Engineer: The target is a YbaK/aminoacyl-tRNA synthetase-associated domain-containing protein.

Target sequence: MKVTNQIESEIKQVMESLSITYSWIDVDPDFADTENFCQKYNYPMDKSGNTILVASKRGDKKYSACIVLATTRLDVNKKVKELMQVSRLSFANAEETTEITGMLIGGVTPVALPENLPLYIDSKVMHKDYVIIGGGSRSGKIQLDPEELLKLPNARVIEGLSKS

Starting minibinder sequence: LSEEEERKIIEEYLKEMEEKLKKVEEEIKNNEEDDPDDLKFQLEEFEEDYEKVKEKLENILKNKIDLKKAKQLFLGFRTYAHIILRMIAR

Structure prediction before any mutation:
Amino acid sequence: MKVTNQIESEIKQVMESLSITYSWIDVDPDFADTENFCQKYNYPMDKSGNTILVASKRGDKKYSACIVLATTRLDVNKKVKELMQVSRLSFANAEETTEITGMLIGGVTPVALPENLPLYIDSKVMHKDYVIIGGGSRSGKIQLDPEELLKLPNARVIEGLSKS
Amino acid sequence: LSEEEERKIIEEYLKEMEEKLKKVEEEIKNNEEDDPDDLKFQLEEFEEDYEKVKEKLENILKNKIDLKKAKQLFLGFRTYAHIILRMIAR
Repeated sequence: MKVTNQIESEIKQVMESLSITYSWIDVDPDFADTENFCQKYNYPMDKSGNTILVASKRGDKKYSACIVLATTRLDVNKKVKELMQVSRLSFANAEETTEITGMLIGGVTPVALPENLPLYIDSKVMHKDYVIIGGGSRSGKIQLDPEELLKLPNARVIEGLSKS
Repeated sequence: LSEEEERKIIEEYLKEMEEKLKKVEEEIKNNEEDDPDDLKFQLEEFEEDYEKVKEKLENILKNKIDLKKAKQLFLGFRTYAHIILRMIAR
């Protein structure tokens, strides 16, 4: 497991190399979960994005990363299953998530994911004037224009990726 | 907070999680949006993940090896669990 400073440095380096415009928010790890973050730092819940890794559970092992607003729920059982063309799907467990991302559990970001990992972005995310996403650790978050996410490799905007 | 107070916070969370998992199991039965078999499978996978994390936390706390490591694992898992269980339960 990488230390916090290494994770944050790598995330920032990737964003700089992709010419992503962003603001870094320093976060007390005790308040990194979305509701506590929004309350302590005065950000709206409906502009926070969650990044969720999904894993196939039958056939060849496949993974994808999905970004949805924190006020919504990922439609894993219908929409993601359809996108990945798999018969059985679940969330990547904590060990899988850490191994794939090199990030701290509970702090996952879509930045610096493996280049061959599909990244699905819910269209509702793209409608916000800004979004706040994880920073790879629990001591930082990233604020950006959602259009900047399209600079990430394998990013695709998906209609109906989330449900209420 | 003292080390003992932090240990109690983690231990209380584990008890609350046990209760939450029972509630989620019951909520799955009434879910009309998704196939109950998919939700049950996903809950069972999460429960296995939780048991591994619980064992790690209990070992760290029992041996008093590294409370900072236990807190980091606890806070991270709490965030992860909240996200995942929202997807399974309404």

Analyst: None of these binders has been made or tested, so every structure and outcome is a prediction.

Engineer: The first design has Asp49Leu, Leu75Lys and Ala89Met. Asp49, on helix 2, touches the target's Asn93 and hydrogen-bonds to its Ala94 backbone. Leu75, on helix 3, meets target Asp30 and Arg138, while Ala89 has no stable partner.

Analyst: The modelled interface holds level, so the starting binder remains the baseline. Leu49 keeps only the Asn93 contact, Lys75 has no lasting partner, and Met89 grazes target Arg73. The lost contacts may be minor, or offset elsewhere.

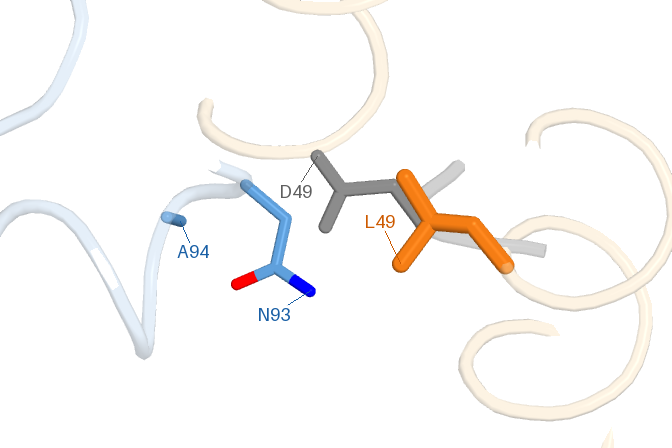
Asp49Leu beside target Asn93 and Ala94, with the old side chain gray, the new one orange and target residues blue. Here and below, any dashes link polar atoms that lie close in one sampled model; the discussion ignores those that don't recur across predictions.

Engineer: What about Asp34Glu, Phe41Arg and Gly76Ala? Asp34, in a loop, contacts the target's Asn77 and Lys163. Phe41 lies against its Lys57, Arg88 and Ser90, and Gly76 brushes its Ile105.

Analyst: This design underperforms in silico. Glu34 keeps the Lys163 salt bridge and Ala76 makes only faint contact. Arg41 puts a positive charge beside Arg88, so repulsion may contribute, though it isn't isolated.

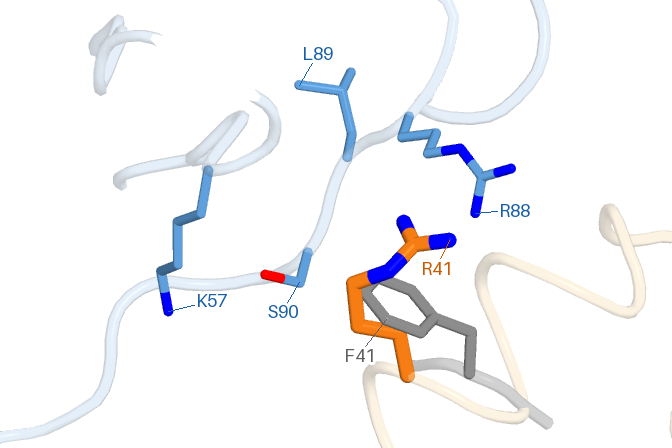
Phe41Arg with target Lys57, Arg88, Leu89 and Ser90.

Engineer: And Asp34Gln with Arg86Met? Asp34 pairs with the target's Lys163, and Arg86 hydrogen-bonds to its backbone at Ala70 and Thr72.

Analyst: Predicted affinity hardly moves. Gln34 rests on target Asn77 and Met86 on target Asn50. Neither the salt bridge nor those hydrogen bonds appears essential.

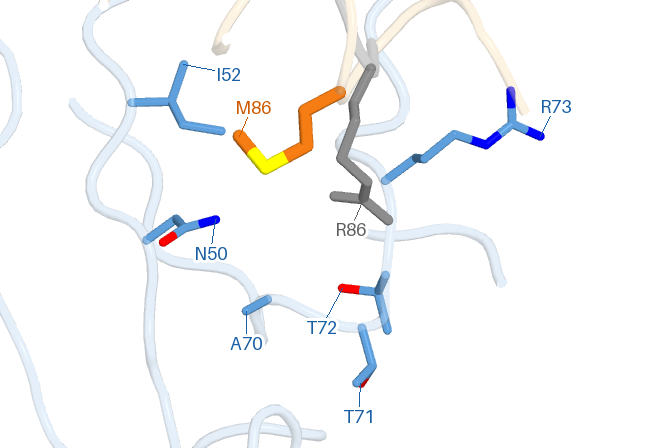
Arg86Met near target Asn50, Ile52 and Ala70 through Arg73.

Engineer: Next come Leu75Val and Ile88Phe, both on helix 3. Leu75 touches the target's Asp30 and Arg138, and Ile88 its Phe91.

Analyst: The modelled interface improves, and both mutations enter the baseline. Val75 sits against Arg138, while Phe88 reaches target Val76 as well as Phe91. The larger ring plausibly buries more hydrophobic surface, but either mutation could be responsible.

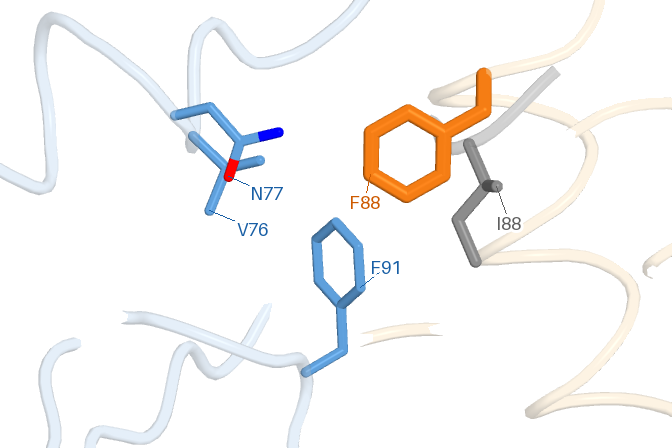
Ile88Phe with target Val76, Asn77 and Phe91.

Engineer: How do Asp38Gly and Ala89Glu fare? Asp38, on helix 2, touches the target's Asn77 and forms salt bridges with its Lys81 and Arg88. Ala89 skims its Arg73.

Analyst: They are expected to reduce affinity sharply. The binder shifts, Gly38 and Glu89 make only backbone hydrogen bonds, and binder Glu33 and Asp34 lose salt bridges. Glycine removes a charge and favors helices poorly, which may unsettle this region.

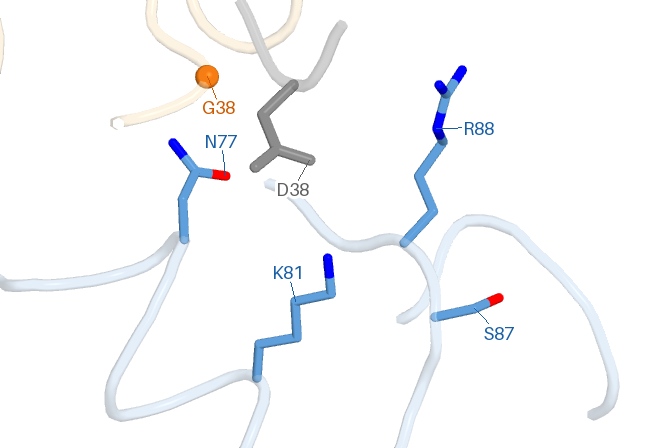
Asp38Gly with target Asn77, Lys81, Ser87 and Arg88.

Engineer: Suppose Asp38Gly comes with Tyr80Trp and Phe88Tyr. Tyr80 covers the target's Phe91, Ala92, Asn93 and Ile105, and Phe88 its Val76 and Phe91.

Analyst: The modelled interface deteriorates badly. Trp80 keeps those partners and adds backbone hydrogen bonds, while Tyr88 trades Val76 for a hydrogen bond to target Asn77. Binder Glu33 and Asp34 again lose salt bridges, making the shared glycine the likeliest cause.

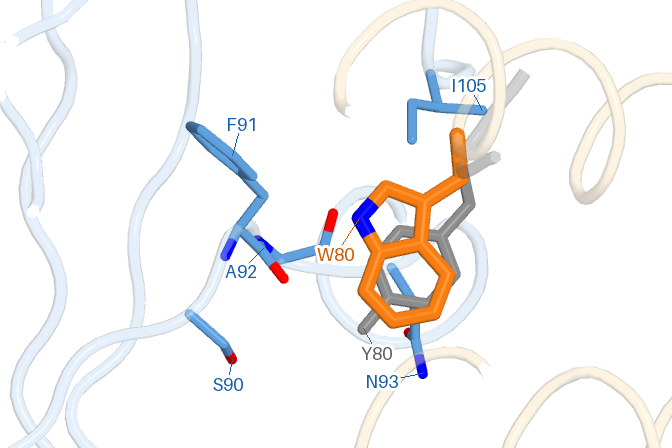
Tyr80Trp with target Ser90 through Asn93 and Ile105.

Engineer: Take Asp34Tyr, Phe41Val and Met87Gln. Asp34 bonds to the target's Asn77 and Lys163, Phe41 touches its Arg58, Arg88 and Leu89, and Met87 nestles among its Ile52, Arg73, Leu74 and Phe91.

Analyst: Together they are expected to reduce affinity. Tyr34 hydrogen-bonds to target Asp75, Val41 retains only Arg88, and Gln87 bonds to the Leu74 backbone. Lost packing at 41 or a polar amide in a largely hydrophobic site could explain it.

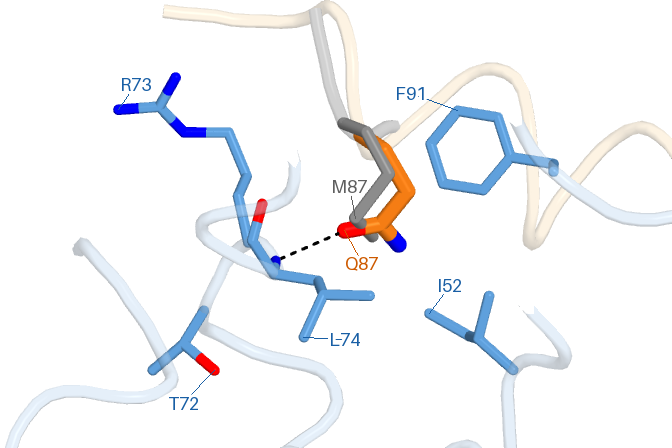
Met87Gln with target Ile52, Thr72, Arg73, Leu74 and Phe91.

Engineer: Now His82Tyr, Ile84Phe and Arg86Met. His82 grazes the target's Asp33, Ile84 touches its Phe91, and Arg86 hydrogen-bonds to its Ala70 backbone.

Analyst: This design outperforms the baseline in silico, and all three carry forward. Phe84 meets Phe91, Tyr82 brushes target Thr34 and Glu35, and Met86 lightly touches target Asn50, Ile52 and Arg73. Aromatic packing is a plausible reason, especially as Arg86Met brought no gain in its earlier pairing.

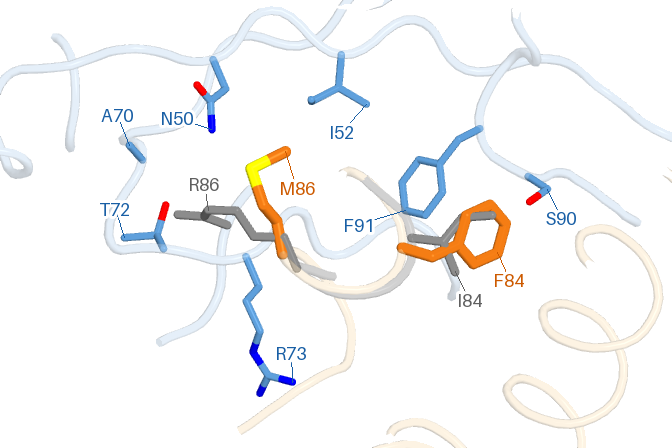
Arg86Met and Ile84Phe near target Asn50, Ile52, Arg73 and Phe91.

Engineer: What happens with Asp38Ser and Asp49Asn? Asp38 contacts the target's Asn77 and Lys81, and Asp49 hydrogen-bonds to its Asn93.

Analyst: It is about even in silico. Ser38 keeps Asn77 without the salt bridge, and Asn49 only skims Asn93. That suggests the glycine designs suffer from something beyond lost charge, perhaps backbone flexibility.

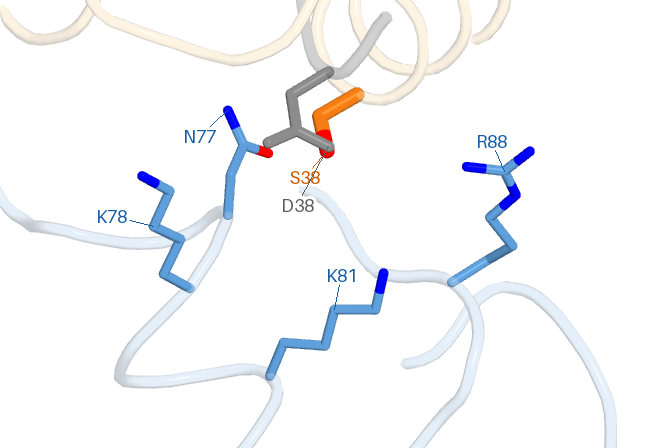
Asp38Ser with target Asn77, Lys78, Lys81 and Arg88.

Engineer: And Asp37Glu with Glu45Met, on helix 2? Asp37 brushes the target's Arg88. Glu45 lies against its Lys57 and Ser90 and pairs with its Arg58.

Analyst: No real change in affinity is expected. Glu37 remains peripheral, and Met45 preserves the packing without the salt bridge, so that charge seems dispensable.

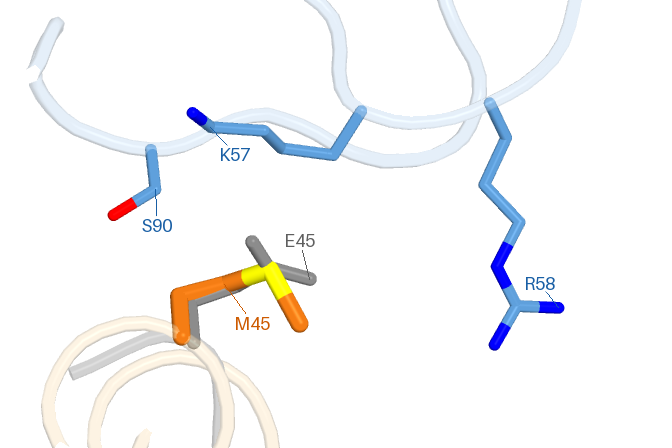
Glu45Met with target Lys57, Arg58 and Ser90.

Engineer: Consider Glu33Gln, Asp49Val and Ile83Ser. Glu33 forms a salt bridge with the target's Arg73, Asp49 bonds to its Asn93, and Ile83 sits against its Phe91 and Ile105.

Analyst: That underperforms by a wide margin in silico. Gln33 keeps a hydrogen bond to Arg73, but Val49 and Ser83 hardly reach the target, and binder Tyr80 and Met87 lose packing too. A small polar serine probably leaves a gap in the hydrophobic center, though the other mutations may contribute.

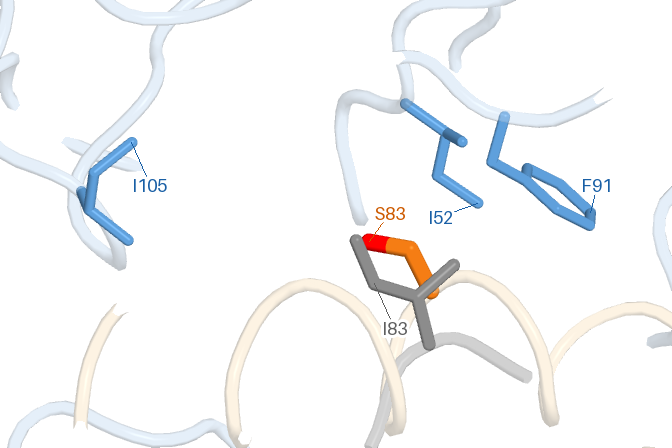
Ile83Ser with target Ile52, Phe91 and Ile105.

Engineer: How about Asn31Glu with Asp49Leu? Asn31, in the loop, grazes the target's Arg73, and Asp49 bonds to its Asn93.

Analyst: A large drop in affinity is predicted. Neither new residue holds a contact, the pose moves, and binder Glu33 loses its Arg73 salt bridge. Leu49 was tolerated on the starting baseline, so Glu31 may be disturbing an already acidic loop.

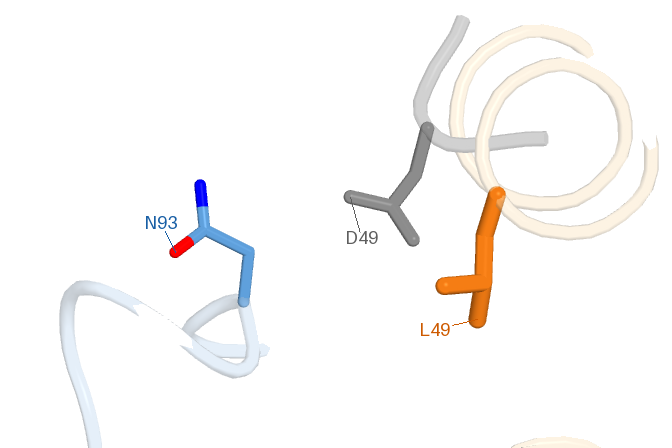
Asp49Leu beside target Asn93.

Engineer: Met17Ala and Lys20Phe are on helix 1, where neither original residue has a stable target contact.

Analyst: The modelled interface is essentially unchanged. The replacements have none either, consistent with positions away from the binding face.

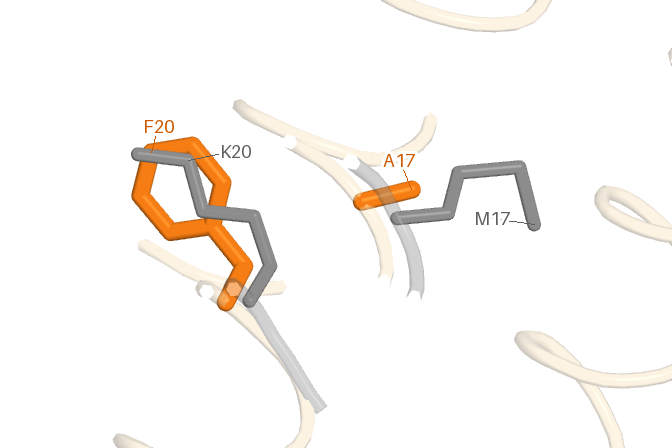
Met17Ala and Lys20Phe, with no target residue close enough to draw.

Engineer: What of Glu45Met, Met87Ala and Ala89Gly? Glu45 meets the target's Lys57, Arg58 and Ser90, Met87 its Ile52, Arg73, Leu74 and Phe91, and Ala89 just reaches its Arg73.

Analyst: The design matches the baseline in silico. Met45 keeps its packing and Gly89 stays marginal, but Ala87 retains only Phe91. The contacts don't explain why that loss costs so little.

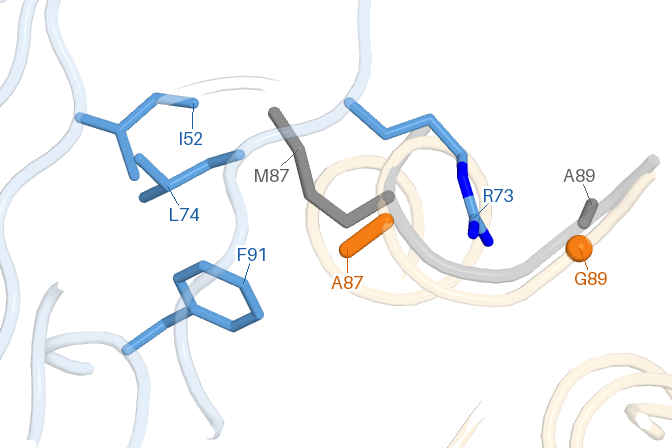
Met87Ala and Ala89Gly with target Ile52, Arg73, Leu74 and Phe91.

Engineer: Then Gln42Leu, Glu45Trp and Tyr80Leu. Gln42 hydrogen-bonds to the target's Asn77, Ser90 and Leu89 backbone. Glu45 pairs with its Arg58, and Tyr80 spans its Phe91 through Asn93 and Ile105.

Analyst: Here the modelled interface deteriorates. Leu42 merely rests on Ser90, Trp45 extends to Asn93, and Leu80 loses Phe91 and Ala92. The missing hydrogen bonds and aromatic ring are both plausible causes.

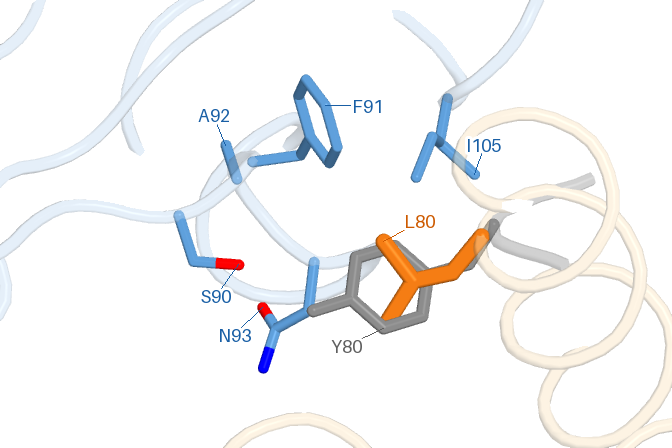
Tyr80Leu with target Ser90 through Asn93 and Ile105.

Engineer: What do Glu33Gln, Asp37Pro and Phe41Met do? Glu33 pairs with the target's Arg73, Asp37 brushes its Arg88, and Phe41 lies on its Lys57 and Arg88.

Analyst: They underperform severely in silico. No reliable binding arrangement emerges, so new contacts are unknown. Proline may distort helix 2, compounding the loss of a charge and a ring.

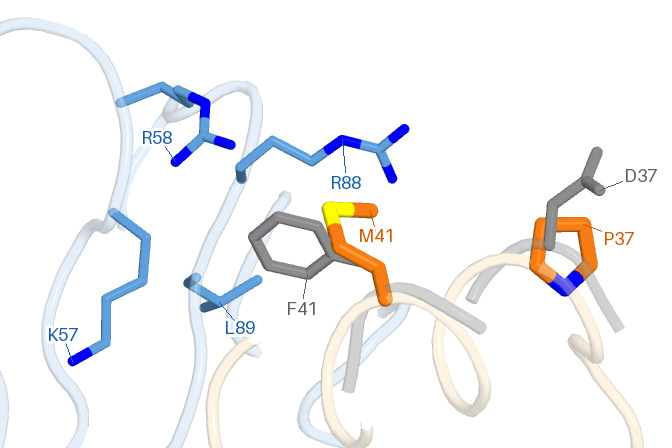
Phe41Met and Asp37Pro laid onto the baseline's pose, with target Lys57, Arg58, Arg88 and Leu89.

Engineer: And Asp49Asn with Phe84Tyr? Asp49 bonds to the target's Asn93, and Phe84 touches its Phe91.

Analyst: The pair is expected to reduce affinity. Asn49 skims Asn93, while Tyr84 keeps Phe91 and hydrogen-bonds to target Ser90. Asn49 was tolerated earlier, which points toward the hydroxyl, perhaps because burying it costs more than its bond repays.

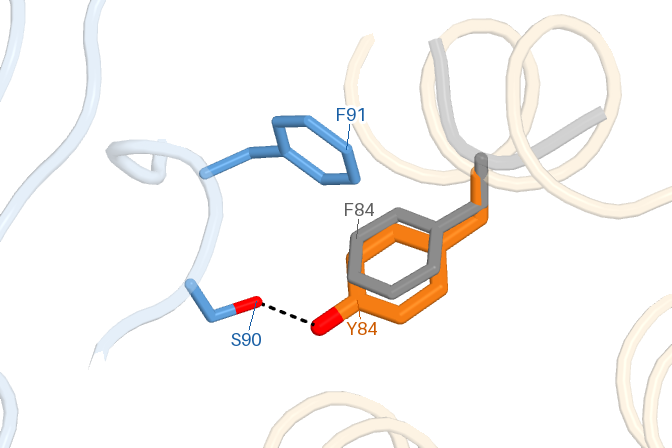
Phe84Tyr with target Ser90 and Phe91.

Engineer: Which design comes out best overall?

Analyst: The one carrying Leu75Val, His82Tyr, Ile84Phe, Arg86Met and Ile88Phe. It outperforms the starting binder in silico, with a confidently predicted interface.

Final sequence: LSEEEERKIIEEYLKEMEEKLKKVEEEIKNNEEDDPDDLKFQLEEFEEDYEKVKEKLENILKNKIDLKKAKQLFVGFRTYAYIFLMMFAR

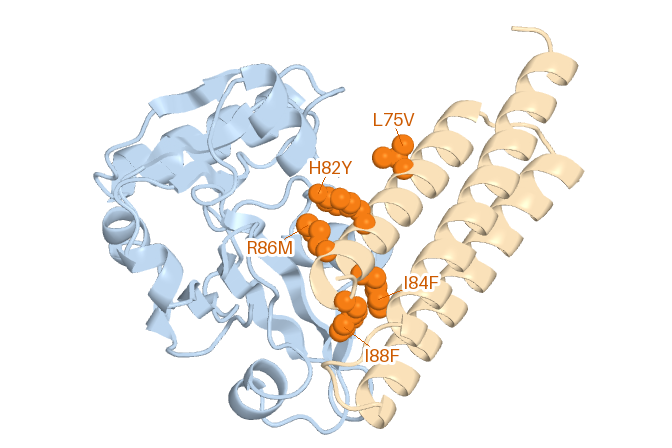
The final complex, with the target pale blue, the binder pale orange and mutated side chains as orange spheres.

Engineer: What does this target want from a binder?

Analyst: The predictions favor a hydrophobic helix 3 around the target's Phe91 and Ile105, with binder Tyr80, Ile83, Phe84 and Phe88. Binder position 87 accepts methionine or alanine. On helix 2, they favor Phe41 against target Lys57 and Arg88, and Gln42 for hydrogen bonds to target Asn77, Leu89 and Ser90. In the loop, they favor acidic Glu33 facing target Arg73. The individual charges at binder positions 34, 38 and 45 look less important.

They disfavor glycine at binder position 38, proline at 37, glutamate at 31, positive charge at 41, and added polar groups at 83, 84, 87 or 88, even where a new hydrogen bond forms. Because the mutations come in groups, each single-position preference remains an inference.